# Designing a minibinder against a helix-turn-helix protein

The target is a helix-turn-helix protein from Eubacteriales, or possibly one domain of it.

Target sequence: MIADEMKVDKLQTGKKIQSLMEKNGDSVQGLSQRIGLSKSAIRNYINGNNPPSLQNLGVIANIYNVSIADIVVYRREK

Starting binder: PFEELAKIVEGMDPKDAIKLLEKLKKAARKIAKILHKIAKEVKGDKELAKIVEKIQDINDDVQVNLAKLLLKAEKRAAQ

All structures and outcomes here come from computer predictions of the interface, not from experiments.

## Mutant 1

R29Y replaces an arginine that touches target Lys15 and hydrogen-bonds to Gln18 and the Ile46 backbone. D57Y replaces an aspartate salt-bridged to target Lys39 and Arg43. Is the pair bad news for predicted binding?

Yes, it is bad news, and the starting design remains the reference. No reliable pose emerges. Losing the charged contacts probably matters, though neither mutation is tested alone.

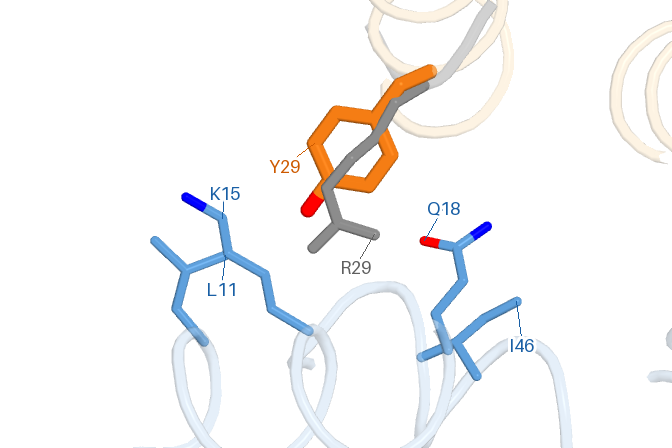
R29Y overlaid on the reference pose, with the old side chain gray, the new one orange, and target Leu11, Lys15, Gln18 and Ile46 blue. Throughout, dashed lines are the polar contacts of just the one model drawn; the text follows the consensus of the predictions, so the two can differ.

## Mutant 2

Binder Ala67, on helix 3, rests against target Glu22. Does A67L help or hurt in the model?

It hurts. The binder's placement becomes uncertain, perhaps because leucine is too bulky for this spot.

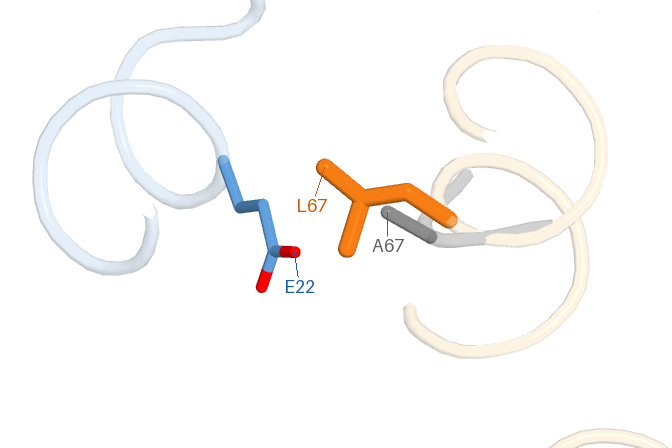
A67L overlaid on the reference pose, beside target Glu22.

## Mutant 3

Binder Asp57 pairs with target Lys39 and Arg43, while binder Val64 touches target Ser27. Following D57I and V64F, how does binding compare with the reference?

It is predicted to be worse, with no dependable pose. Isoleucine cannot form salt bridges, and phenylalanine may add crowding.

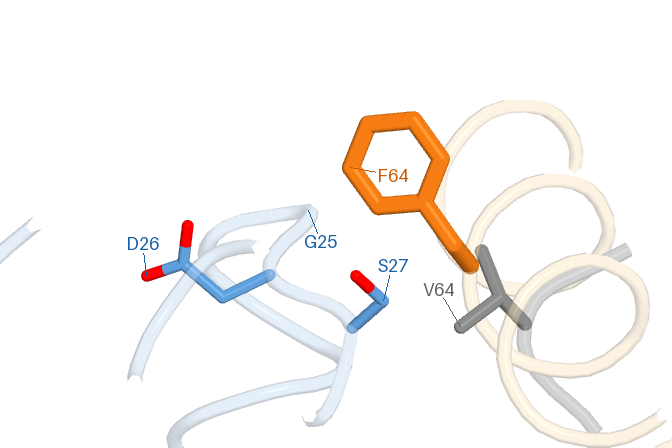
V64F near target Gly25, Asp26 and Ser27.

## Mutant 4

K25G changes a helix 2 lysine paired with target Glu22, and D57A changes the partner of target Lys39 and Arg43. Is this a better, worse or equivalent binder?

A worse binder, the model predicts, and one it cannot place reliably. The missing charges, or glycine's tendency to weaken helices, could be responsible.

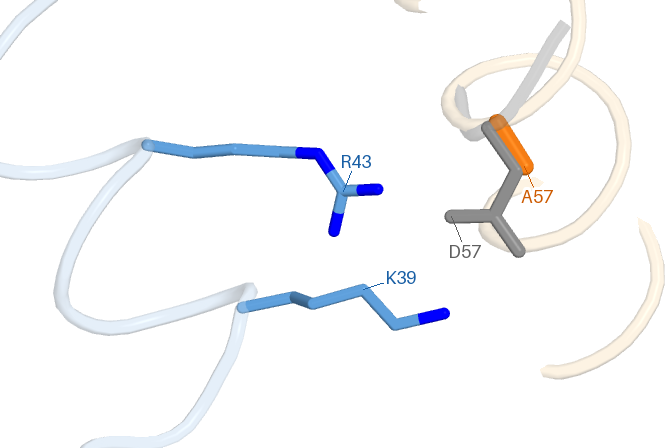
D57A overlaid on the reference pose, near target Lys39 and Arg43.

## Mutant 5

D57K reverses the charge facing target Lys39 and Arg43, while A67N alters the alanine against target Glu22. Do they tighten or loosen the modelled complex?

They loosen it, leaving the pose unresolved. Repulsion between positive charges is a plausible cause, although the asparagine may contribute.

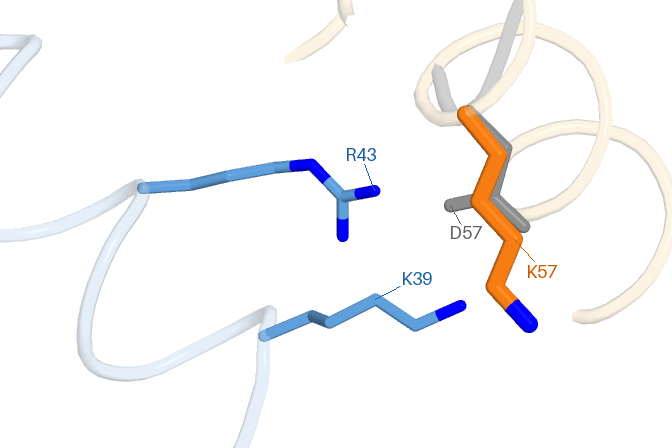
D57K overlaid on the reference pose, near target Lys39 and Arg43.

## Mutant 6

Binder Ala32, on helix 2, only grazes target Asn47. Is A32S deleterious to predicted binding?

No, it is advantageous, and this mutant becomes the reference. Serine hydrogen-bonds to target Asn47, apparently supplying a polar partner with little extra bulk.

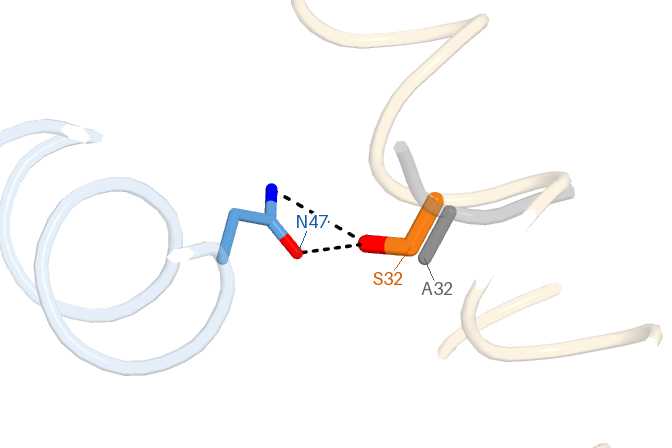
A32S beside target Asn47.

## Mutant 7

Binder Gln63, on helix 3, hydrogen-bonds to target Gln18. Would Q63L be bad news for binding?

Yes, the prediction is worse. Leucine only brushes target Gln18 and cannot keep the hydrogen bond, a likely cost. Binder Arg29 also leaves target Lys15 and the Ile46 backbone for a salt bridge with target Glu22.

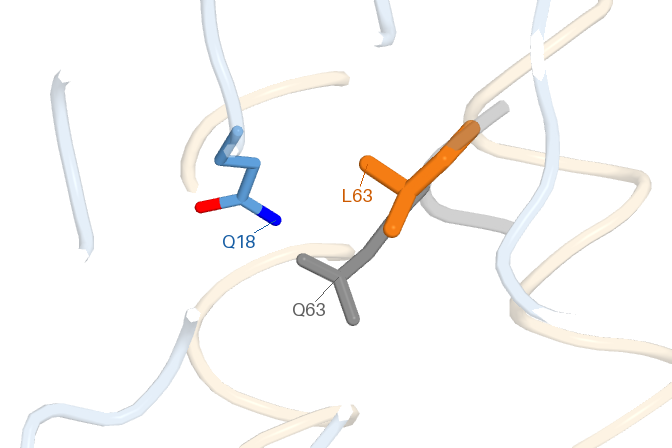
Q63L beside target Gln18.

## Mutant 8

Binder His36, on helix 2, hydrogen-bonds to target Asn44 and Asn49, and binder Val64 meets target Ser27. Do H36Q and V64A help or hurt?

They help greatly in the model, and both enter the reference. Gln36 keeps those hydrogen bonds, adds one to target Asn47 and lies against Arg43. Binder Ala64 still touches target Ser27. The richer polar network may explain the gain, but the two mutations' effects cannot be separated.

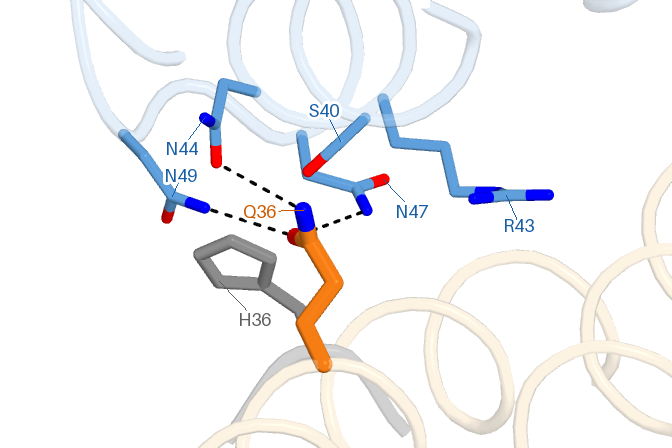
H36Q among target Ser40, Arg43, Asn44, Asn47 and Asn49.

## Mutant 9

Binder Arg29 contacts target Lys15, Gln18 and Ile46, and binder Ser32 hydrogen-bonds to target Asn47. After R29W and S32T, how does the binder compare with the reference?

It is predicted to bind far worse, and no trustworthy pose is found. Tryptophan lacks arginine's flexible polar reach, and threonine's extra methyl may not fit.

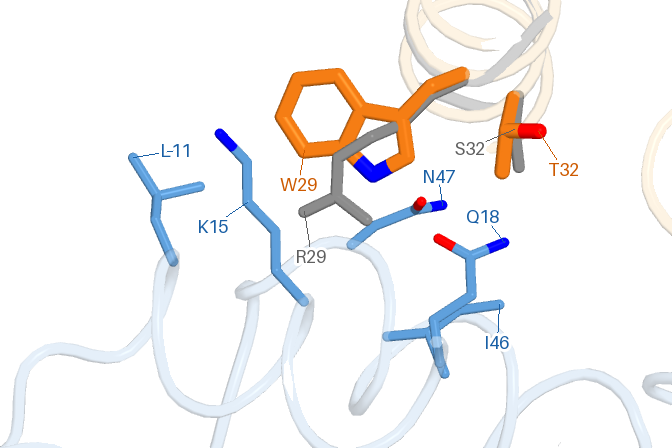
R29W and S32T overlaid on the reference pose, with target Leu11, Lys15, Gln18, Ile46 and Asn47.

## Mutant 10

Binder Gln36 touches target Arg43 and hydrogen-bonds to Asn44, Asn47 and Asn49. Does Q36W give a better, worse or equivalent binder?

A far worse binder, by prediction, with no settled placement. The large ring probably cannot reproduce the amide's hydrogen bonds.

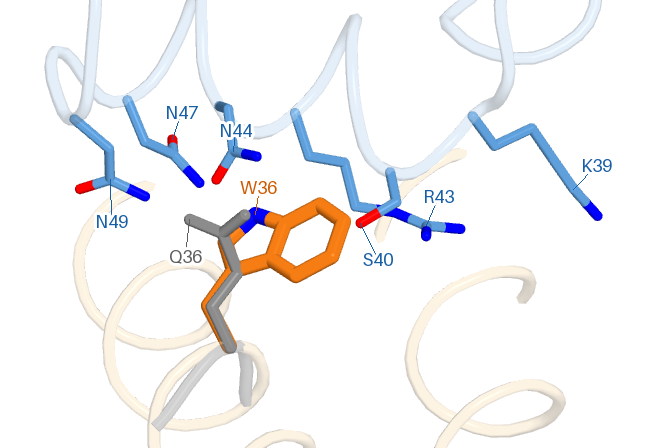
Q36W overlaid on the reference pose, near target Arg43, Asn44, Asn47 and Asn49.

## Mutant 11

R29F alone replaces the arginine that meets target Lys15, Gln18 and the Ile46 backbone. Does it tighten or loosen the computed complex?

It loosens the complex. Phenylalanine settles against target Leu11 and Asn47, but that packing seems not to repay the lost hydrogen bonds.

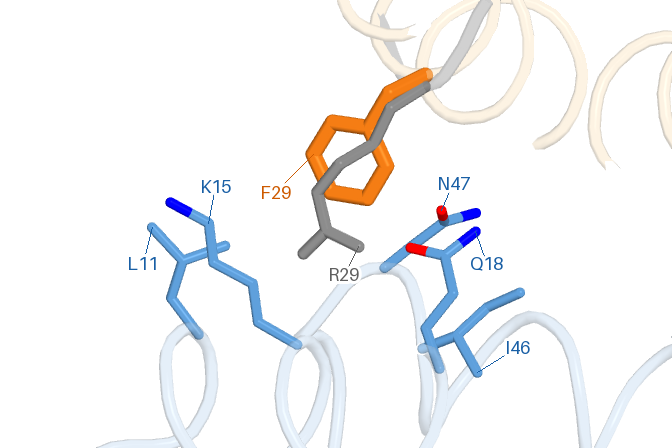
R29F with target Leu11, Lys15, Gln18, Ile46 and Asn47.

## Mutant 12

Binder Asp57 reaches target Lys39 and Arg43 from within helix 3. Is D57P deleterious to predicted binding?

Yes, severely, and the model cannot position the binder with confidence. Proline removes the charge and probably distorts the helix too.

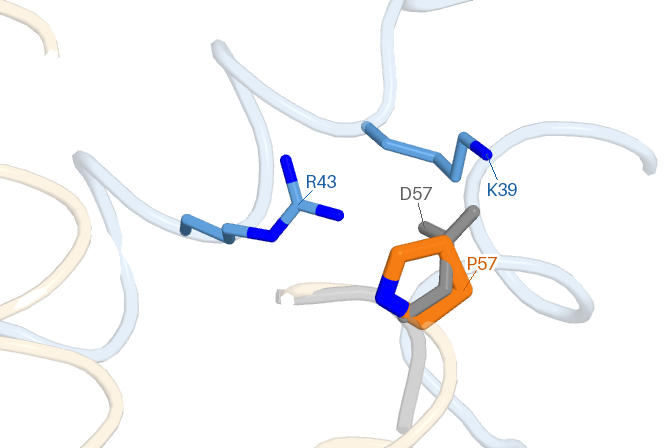
D57P overlaid on the reference pose, near target Lys39 and Arg43.

## Mutant 13

Binder Ser32 hydrogen-bonds to target Asn47. Is S32N bad news for binding?

Yes, very bad news in the prediction, which yields no convincing pose. Asparagine can also form hydrogen bonds, so size or geometry is the likelier problem.

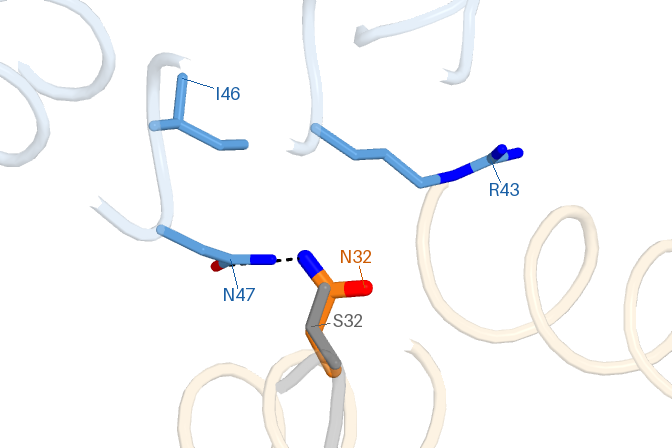
S32N near target Arg43, Ile46 and Asn47.

## Mutant 14

Binder Lys25 forms a salt bridge with target Glu22, while binder Asn59, on helix 3, has no consistent target contact. Do K25Y and N59Q help or hurt?

They help predicted binding, and both join the reference. Tyr25 lies against target Lys15 and Gln18 and hydrogen-bonds to the latter, while binder Gln59 still lacks a steady partner. The binder's own Glu22 now pairs with target Lys15, and binder Arg29 trades target Lys15 and Gln18 for Leu11. Tyrosine's mix of packing and polarity plausibly suits this patch, though N59Q may also contribute.

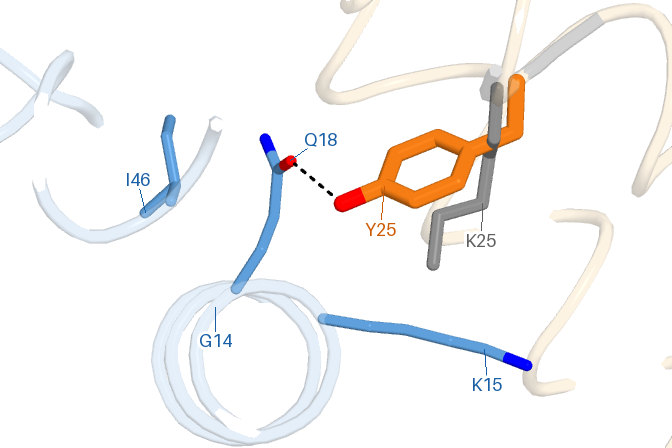
K25Y, with the old binder overlaid on the new pose, near target Gly14, Lys15, Gln18 and Ile46.

## Mutant 15

Binder Tyr25 contacts target Lys15 and Gln18. Following Y25H, how does binding compare with the reference?

It is predicted to be comparable, so the reference keeps tyrosine. Histidine loses the packing but retains the hydrogen bond to target Gln18. Binder Glu22 loses its salt bridge and Arg29 its bonds to the target backbone. New contacts, from binder Arg29 to target Asn47 and binder Leu71 to target Glu22, may compensate.

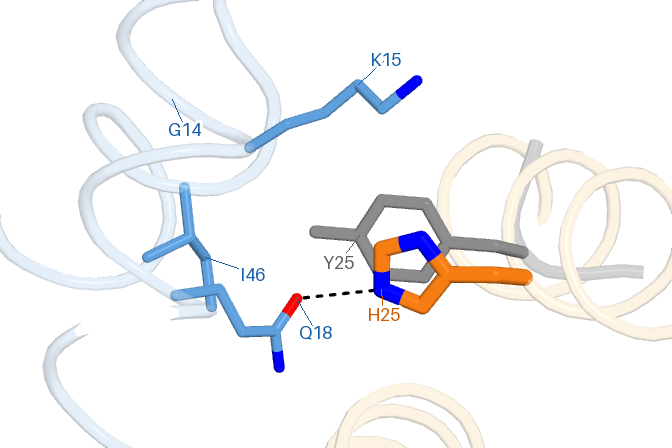
Y25H near target Gly14, Lys15, Gln18 and Ile46.

## Mutant 16

Binder Ser32 hydrogen-bonds to target Asn47, and binder Leu71, on helix 3, leans on target Lys23. Do S32L and L71Y make a better, worse or equivalent binder?

A far worse binder in the model. Leu32 touches target Arg43 and Asn47 without serine's hydrogen bond, and binder Gln36 loses its bond to target Asn49. Tyr71 merely skims target Ser19 and Lys23. Bulk at position 32 may disturb the polar network, though either mutation could be at fault.

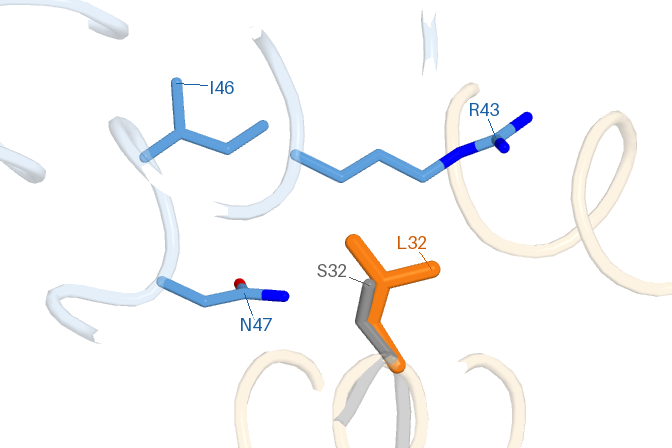
S32L near target Arg43, Ile46 and Asn47.

## Mutant 17

Binder Lys33, on helix 2, hydrogen-bonds to the backbone of target Asn47, and binder Gln36 bonds to target Asn44, Asn47 and Asn49. Do K33Y and Q36L tighten or loosen the modelled complex?

They loosen it greatly. Tyr33 rests on target Asn49, and Leu36 on target Ser40 and Arg43. Together they exchange hydrogen bonds for packing, apparently a poor trade on this polar surface.

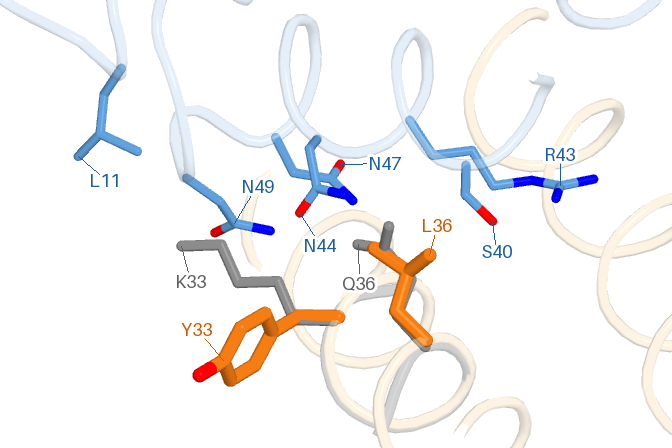
Q36L and K33Y with target Leu11, Ser40, Arg43, Asn44, Asn47 and Asn49.

## What the target wants from a binder

The best design is mutant 14, which carries K25Y, A32S, H36Q, N59Q and V64A and is predicted to bind far better than the start.

Final binder: PFEELAKIVEGMDPKDAIKLLEKLYKAARKISKILQKIAKEVKGDKELAKIVEKIQDIQDDVQANLAKLLLKAEKRAAQ

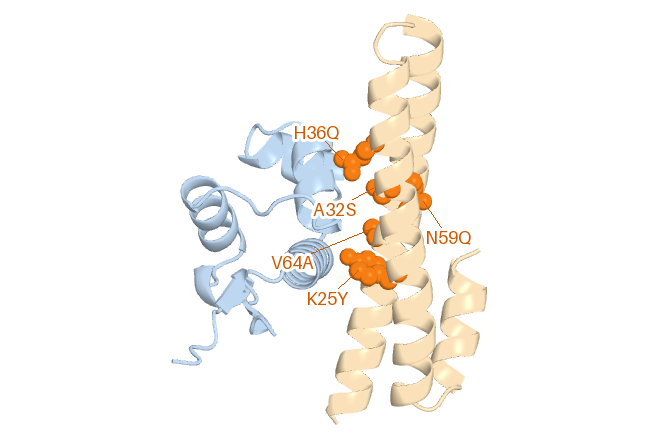
The final complex, with the target pale blue, the binder pale orange and side chains that differ from the start as orange spheres.

On binder helix 2, the predictions favor well-fitted hydrogen-bonding groups. Small Ser32 and the amide of Gln36, alongside Lys33, engage the asparagine-rich patch around target Asn47. Binder Arg29 reaches the backbone of target Leu11 and Ile46, and either tyrosine or histidine at position 25 bonds to target Gln18.

On helix 3, they favor glutamine at position 63, facing target Gln18 and Asn47, and a small alanine at 67. Acidic side chains meet the target's positive charges: binder Glu53 and Asp57 pair with target Lys39 and Arg43, and binder Asp60 with that same arginine. Binder Glu74, with Glu22 from helix 2, pairs with target Lys15.

The predictions argue against aromatic rings at binder position 29, side chains larger than serine at 32, hydrophobic replacements at 36 or 63, and leucine at 67. They also favor keeping Asp57, since every mutant lacking it fares worse, although only proline is tested there alone.